# Shaping a minibinder against a Niastella helix-turn-helix protein

The target is a helix-turn-helix domain protein from Niastella, and the sequence used may be one domain of it.

Target sequence: MDSQKYTQLLEQFGKRFKQVRKEKGKTQLDIEVATGINNGDISRIENGKTNIEFITIAKLAEVLDVEMVELFHFETSISKKEKGSVQVNRTAKKKE

The site is largely helical and hydrophobic, with charged residues at its edges. A 64-residue minibinder meets it with its second and third helices and the loop between them.

Starting design: MFEELKKYLKKKLKEKYGKLGEEYFDDAFNFVMEMAGPGEEISDETFEEILIPIFEFFVKLSNQ

Predicted complex (target, then binder):
Amino acid sequence: MDSQKYTQLLEQFGKRFKQVRKEKGKTQLDIEVATGINNGDISRIENGKTNIEFITIAKLAEVLDVEMVELFHFETSISKKEKGSVQVNRTAKKKE
Amino acid sequence: MFEELKKYLKKKLKEKYGKLGEEYFDDAFNFVMEMAGPGEEISDETFEEILIPIFEFFVKLSNQ
């Protein structure tokens, strides 16, 4: 039963989204006005209390002027940080 | 069905992470599948872009 991993993932996403929102100087109300997403639903997202869909993630990234992948840059390293998921994509180009 | 994409991505992550790529791949893949929602389609590139950090998160969480 791996539901705890999913809960922790949603909590990390919410924490990362809140961090980026604050860095951009946006309030939860600013997000509501720009996206149409209820302020209460925005709060639930930040606290990891709800599942999220790609269309929702895209709206949040757009209003914060970041790439969607930025909202998944979690700080969960134990000893050494893993930074370079971009490098994997470049090696995949050789496949075809 | 996403069988071709799943096979491709499982091979890539197994190549980089060995047995860990096999062990945690299904959890990460299933989670990204749920983000698509019923009737939504996303590009293979976007799916992969989101899958990798989620997979890496699950691997690092298991080492705690």
């Amino acid at each position: 039963m791996d539901s705890q991993k999913y809960t922790q993932l949603l909590e990390q996403f919410g924490k990362r989204f809140k961090q980026v929102r604050k860095e951009k100087g946006k309030t939860q109300l600013d997000i509501e006005v720009a996206t149409g997403i209820n302020n209460g639903d925005i709060s639930r997202i930040e606290n990891g209390k709800t599942n999220i869909e790609f269309i929702t993630i895209a709206k949040l990234a757009e209003v914060l002027d970041v790439e969607m992948v930025e909202l998944f840059h979690f700080e969960t390293s134990i000893s050494k940080k893993e930074k370079g998921s971009v490098q994997v994509n470049r090696t995949a180009k050789k496949k075809e | 069905m996403f069988e071709e994409l799943k096979k491709y991505l499982k091979k890539k992550l197994k190549e980089k992470y060995g047995k860990l790529g096999e062990e945690y791949f299904d959890d990460a893949f299933n989670f990204v599948m749920e983000m698509a929602g019923p009737g939504e389609e996303i590009s293979d590139e976007t799916f992969e872009e989101i899958l990798i950090p989620i997979f890496e998160f699950f691997v690092k969480l298991s080492n705690q």

All structures and effects on binding described here are computational predictions, not laboratory measurements.

Initially, binder V32, M35, A36, I42 and I50 gather around target F54, while binder M35, I50, P53 and I54 cover target F72. Binder Y24, D27, F31, F57, F58 and L61 face the target's N-terminal helix. Each variant is made from the current lead, the best design so far, and compared with it.

## The face toward the N-terminal helix

The first variant combines D27N and I42L. Binder D27 forms a salt bridge with target K5 and a backbone hydrogen bond to target Y6, and lies near target D2; binder I42 rests on target F54. The variant is a far poorer predicted binder, with no reliably modelled complex. Losing the salt bridge may matter, but the two effects cannot be separated.

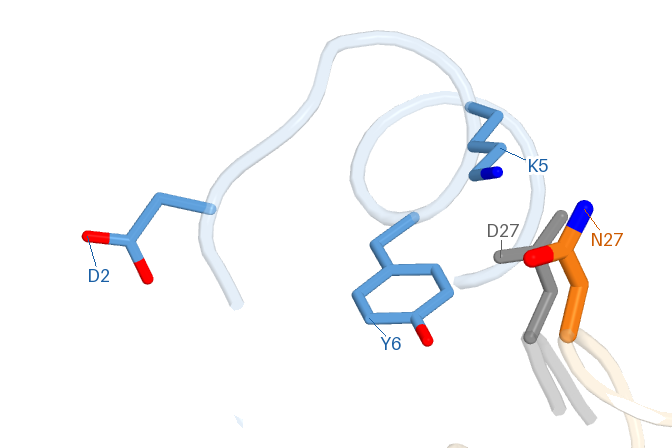
D27N beside target D2, K5 and Y6, with the old side chain gray, the new one orange and target residues blue. The close-ups each come from a single predicted structure, whose polar contacts are dashed; the text goes by what most predictions agree on, which may be fewer bonds.

F31A removes a ring lying against target Y6, L9 and L10, while P53N replaces a proline touching target F72. The result is a better predicted binder and becomes the current lead. A31 keeps target Y6 and N53 keeps target F72, but the binder shifts, bringing its E34, M35 and I50 against target Y6, L9 and V69, respectively. A smaller side chain may let helix 2 settle differently, or removing proline may steady helix 3.

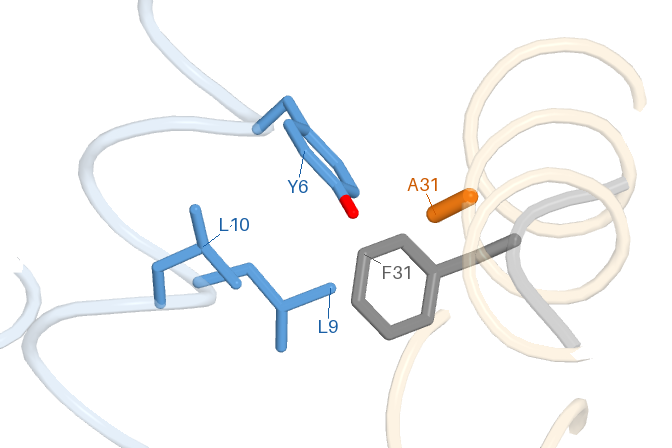
F31A with target Y6, L9 and L10.

Next come V32F, S43D and F58D. Binder V32 contacts target F54, S43 has no steady partner, and F58 lies against target K5 and L9. This is a much poorer predicted binder that cannot be placed with confidence. Plausible causes are crowding at position 32 and a carboxylate in the nonpolar setting of position 58.

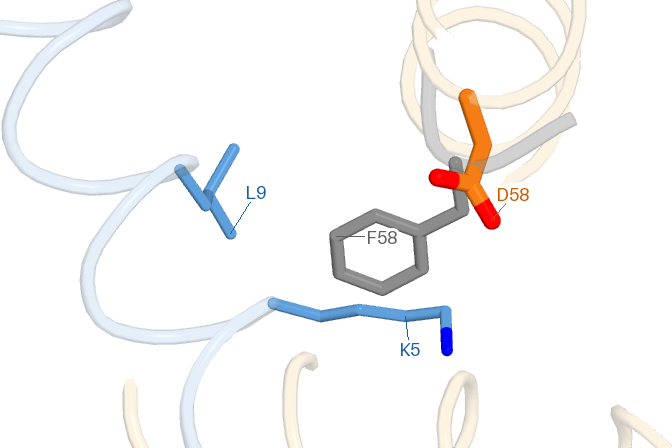
F58D near target K5 and L9, with the variant laid onto the earlier pose.

## The margin of helix 3

T46L alters a binder threonine that has no steady target contact. As a predicted binder the variant is about equal to the current lead, so it is not kept. The leucine grazes target M68 and V69 while binder I50 loses target V69, perhaps an even exchange.

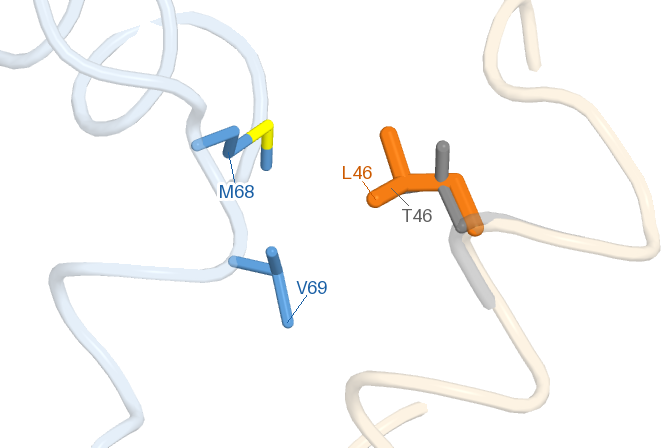
T46L with target M68 and V69.

E49A shortens a side chain resting on target V69, and K60E reverses the charge of one that brushes target T76. The variant is neither a better nor a poorer predicted binder, and the current lead stands. A49 still meets target V69 and E60 has no steady partner, suggesting that neither original charge is essential here.

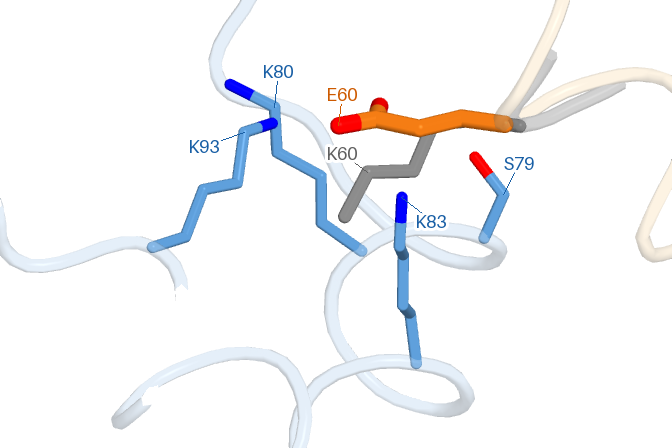
K60E with target S79, K80, K83 and K93, the old binder laid onto the new pose.

## Around target F54 and F72

V32L, I50S and F58E change the binder's hydrophobic face: V32 touches target F54, I50 spans target F54, V69 and F72, and F58 meets target K5 and L9. Together they give a far poorer predicted binder with no dependable pose. Serine and glutamate probably cover these nonpolar surfaces badly, though the larger residue at 32 could contribute.

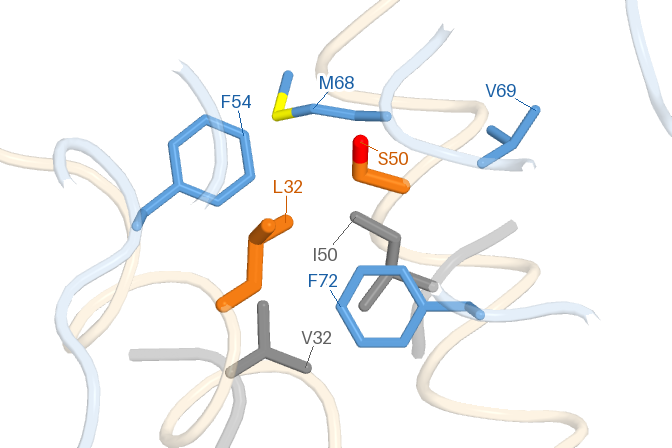
I50S and V32L with target F54, M68, V69 and F72.

Another variant pairs A31Y with M35D. Binder A31 touches target Y6; M35 contacts target L9, F54 and F72 and shares a backbone hydrogen bond with that F54. A much poorer predicted binder results, and its placement is uncertain. Burying aspartate among hydrophobic residues is likely costly, and tyrosine may not fit the shifted helix.

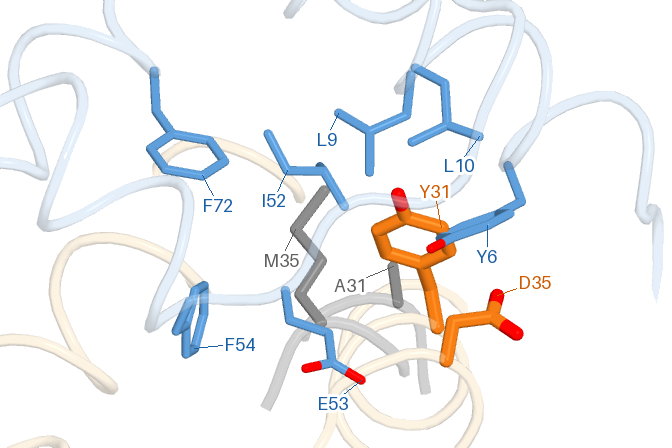
M35D and A31Y, laid onto the earlier pose, with target Y6, L9, L10, I52, E53, F54 and F72.

M35L replaces the same methionine, and A36L enlarges its neighbour, which touches target F54. This variant is a better predicted binder, and both substitutions are carried forward. L35 keeps the backbone hydrogen bond and the contacts with target F54 and F72, trading target L9 for I52, while L36 lies against target F54. The leucines may enclose that ring more snugly, although neither is tested alone.

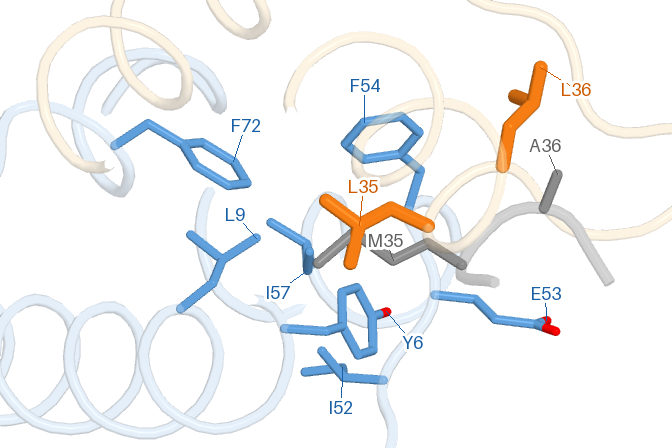
M35L and A36L among target Y6, L9, I52, E53, F54, I57 and F72.

## Along helix 3

T46L is applied to the new current lead, in which T46 lightly touches target M68. It yields a comparable predicted binder and is set aside. L46 sits more firmly on target M68, but binder I50 again loses target V69, so the gain may be offset.

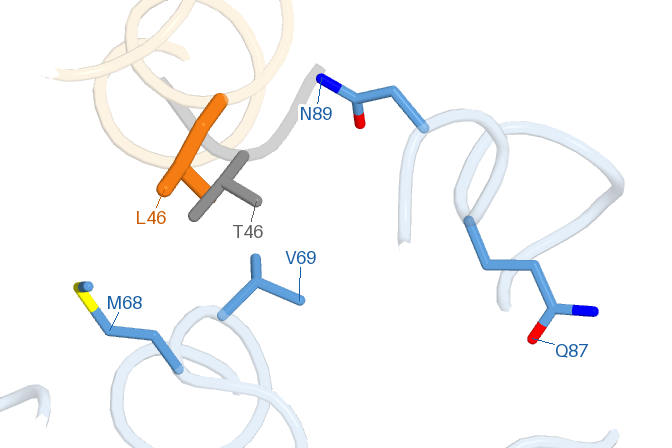
T46L with target M68, V69, Q87 and N89.

E49Y and K60L replace charged residues that only skim target V69 and E75, respectively. The pair makes a poorer predicted binder. The pose shifts, with Y49 against target V69 and L60 against target T76; these closer contacts do not explain the decline.

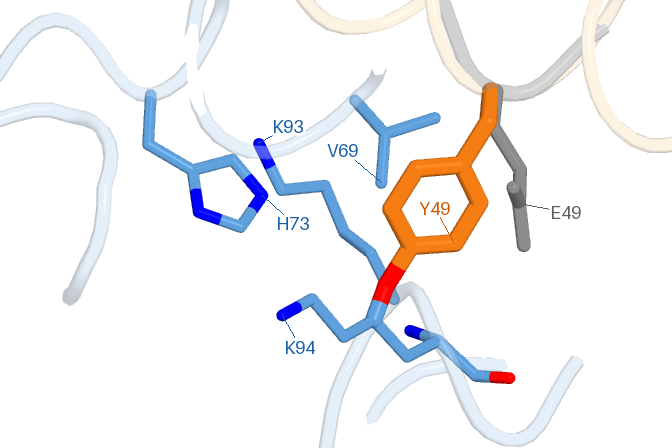
E49Y with target V69, H73, K93 and K94, the old binder laid onto the new pose.

E56L, F58Y and K60R arrive together. Binder E56 has no steady partner, F58 contacts target K5 and L9, and K60 grazes target E75. The variant is a better predicted binder and takes over as the current lead. Y58 retains the ring's contacts and adds a hydrogen bond to the backbone of target K5, R60 brushes target F74 and T76, and L56 finds no steady contact. The new bond may help, as may the helix-favoring leucine and arginine, but no contribution is isolated.

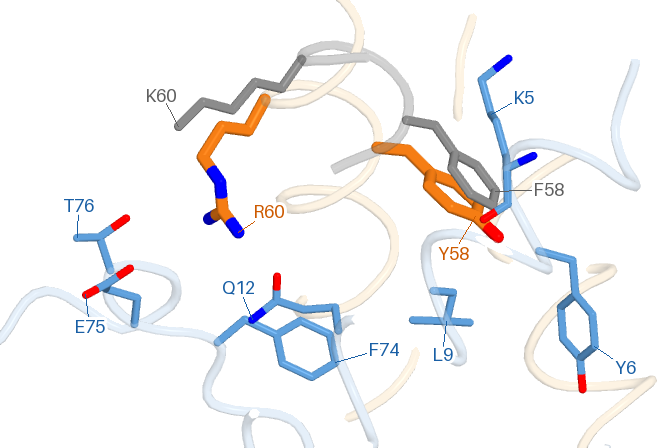
F58Y and K60R with target K5, Y6, L9, Q12, F74, E75 and T76.

## The loop and the hydrophobic center

I42N puts a polar amide in place of a loop isoleucine lying on target F54. This single substitution gives a poorer predicted binder. N42 still touches the ring and binder E41 joins it, but binder V32 and L35 lose their hold on it. Isoleucine therefore seems to help organize the hydrophobic cluster.

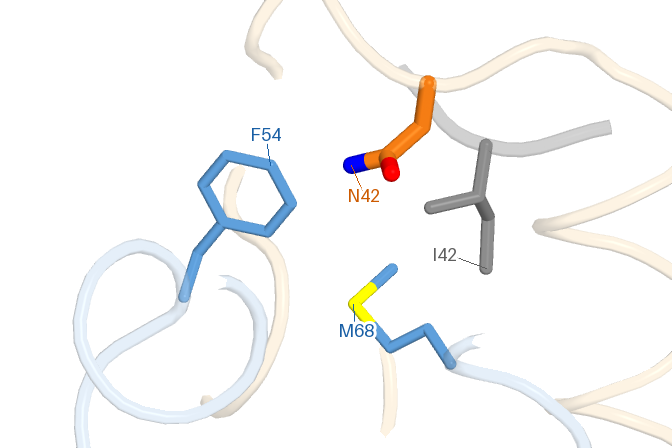
I42N with target F54 and M68.

In the variant carrying L36M, E48R and I50R, the old L36 touches target F54, E48 has no steady contact, and I50 reaches target F54, M68, V69 and F72. It is a far poorer predicted binder, and no convincing complex emerges. A charge at position 50 is the likeliest cause, consistent with the earlier variant containing I50S, though both include other substitutions.

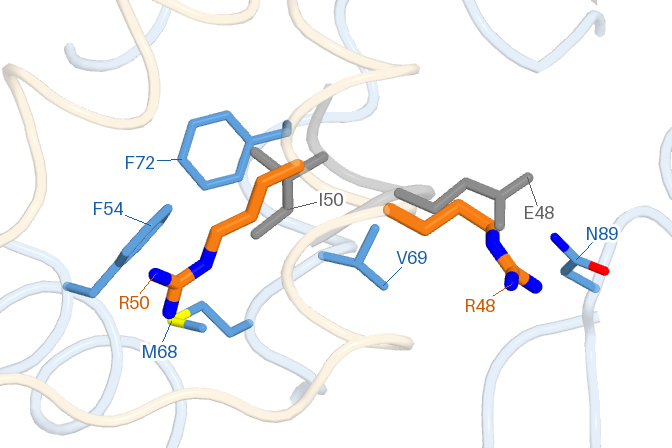
I50R and E48R, laid onto the earlier pose, with target F54, M68, V69, F72 and N89.

L36I moves the branch point of a side chain on target F54, and Y58F removes the hydroxyl bonded to the backbone of target K5. The outcome is a much poorer predicted binder. Both new residues keep their nonpolar contacts, but the hydrogen bond is gone, binder V32 loses target F54, and binder L35 exchanges target I52 and F54 for I57. Since earlier leads tolerate F58, isoleucine's shape may be disturbing the cluster, though the hydroxyl could also matter.

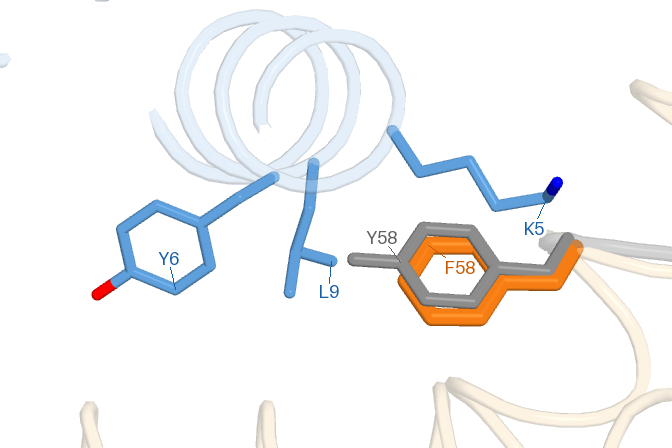
Y58F with target K5, Y6 and L9.

L35F enlarges the residue contacting target I52, F54 and F72, and N53I replaces an amide on target F72. This combination is a poorer predicted binder. F35 additionally reaches target L9, L10 and I57, and I53 stays on target F72, yet binder D27 no longer rests on target K5, nor binder I50 on target M68. The larger ring may gain its contacts at the expense of the fit elsewhere.

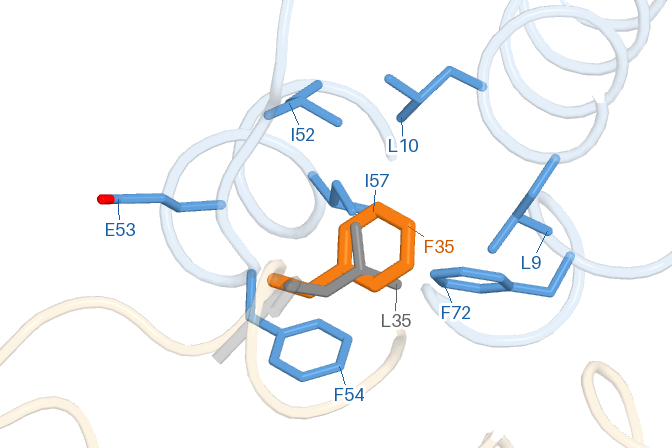
L35F among target L9, L10, I52, E53, F54, I57 and F72.

I42L is then paired with N53I, at positions touching target F54 and F72, respectively. The variant is a far poorer predicted binder. Both contacts persist, L42 adds target M68, and binder E34 gains a hydrogen bond to target N51. However, binder V32 and L35 slip off target F54, with L35 now meeting target L9 and I57. The resemblance to I42N suggests that position 42 depends on shape as well as hydrophobicity, although N53I may share responsibility.

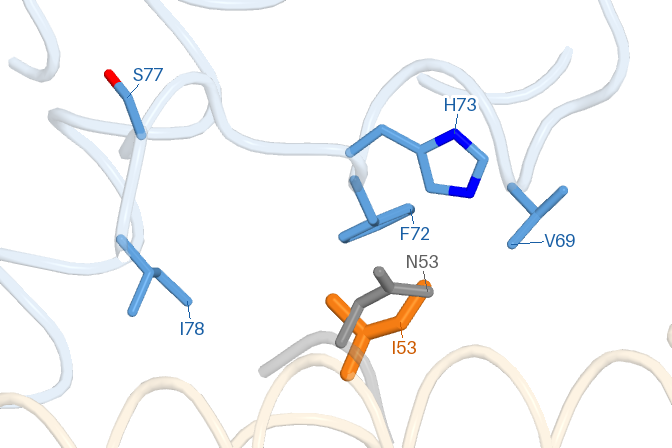
N53I with target V69, F72, H73, S77 and I78.

V32W, L35V and N53W change binder residues that contact target F54, target F72 or, in the case of L35, both rings and target I52. They produce a much poorer predicted binder whose position cannot be settled. The tryptophans may overfill the interface, while valine may fall short of leucine's partners.

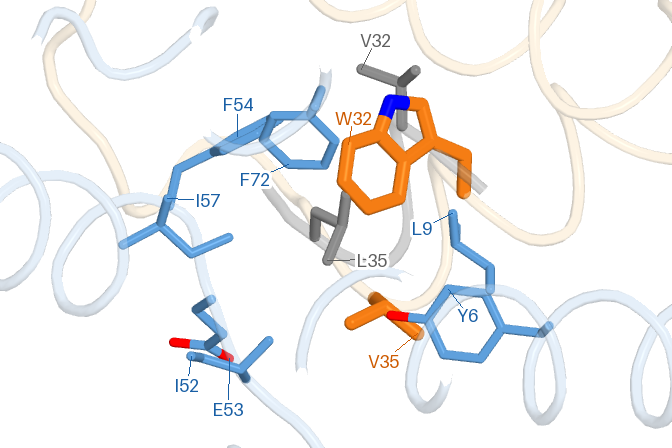
L35V and V32W, laid onto the earlier pose, with target Y6, L9, I52, E53, F54, I57 and F72.

E40Y replaces a loop glutamate that hydrogen-bonds to the backbone of target F54 and I55, touches that I55, and sits near the like-charged target E53. The variant is a better predicted binder and becomes the current lead. Y40 lies across target F54, I55 and A58, so broader nonpolar contact and relief of repulsion probably outweigh the lost bonds. Binder Y58 also loses its hydrogen bond to target K5, suggesting that this bond is dispensable.

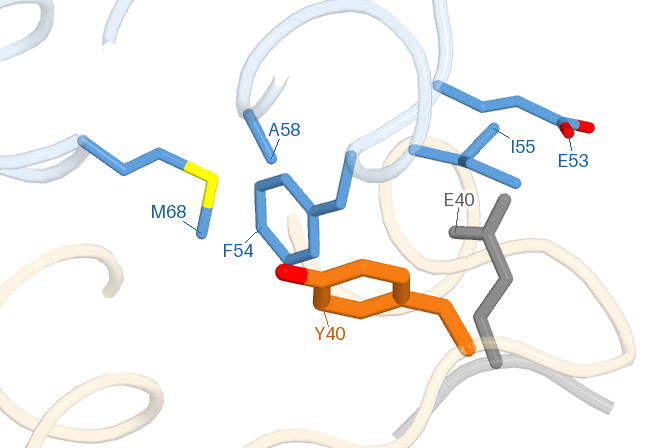
E40Y with target E53, F54, I55, A58 and M68.

A further variant combines L35V, E49W and R60I. Binder L35 contacts target I52, F54 and F72, E49 rests on target V69, and R60 now forms a salt bridge with target E75. This is a far poorer predicted binder, lacking a trustworthy pose. Valine's short reach and weak helix preference would fit both variants containing L35V, but the lost salt bridge or the tryptophan may contribute.

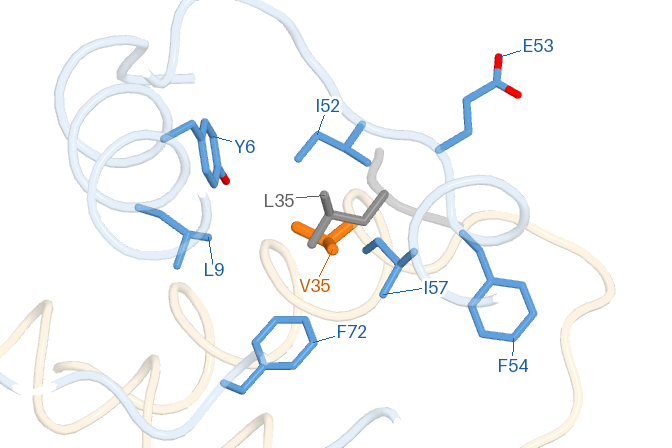
L35V with target Y6, L9, I52, E53, F54, I57 and F72.

## The interface as a whole

The best design overall is the E40Y variant, which also carries F31A, M35L, A36L, P53N, E56L, F58Y and K60R. It is a far better predicted binder than the starting design, and its interface is modelled with confidence.

Final design: MFEELKKYLKKKLKEKYGKLGEEYFDDAFNAVMELLGPGYEISDETFEEILINIFLFYVRLSNQ

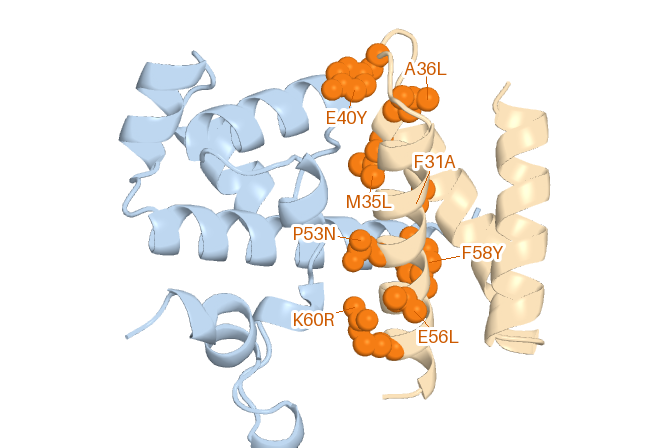
The final complex, with the target pale blue, the binder pale orange and side chains that differ from the start as orange spheres.

The predictions favor a closely fitted hydrophobic surface around target F54 and F72. On the binder, this means valine at 32, leucines at 35 and 36, and isoleucines at 42, 50 and 54, with a backbone hydrogen bond from position 35 to target F54. At binder position 40, near target E53, tyrosine is preferred to glutamate, the only gain traced to a single substitution.

Toward the target's N-terminal helix, the favored binder has a small residue at 31, aromatic rings at 57 and 58, and D27 paired with target K5. It also keeps N53 on target F72 and R60 paired with target E75, whereas larger hydrophobic residues at binder positions 46 and 49 bring no predicted gain.

Although most of the evidence comes from combined substitutions, the predictions argue against charges at binder positions 35, 50 and 58, polar residues at 42 and 50, extra bulk at 32, and large hydrophobic residues at 53. Even conservative exchanges such as L35V, L36I and I42L appear only in much poorer predicted binders, suggesting that side chains around target F54 need a matching shape as well as hydrophobic character.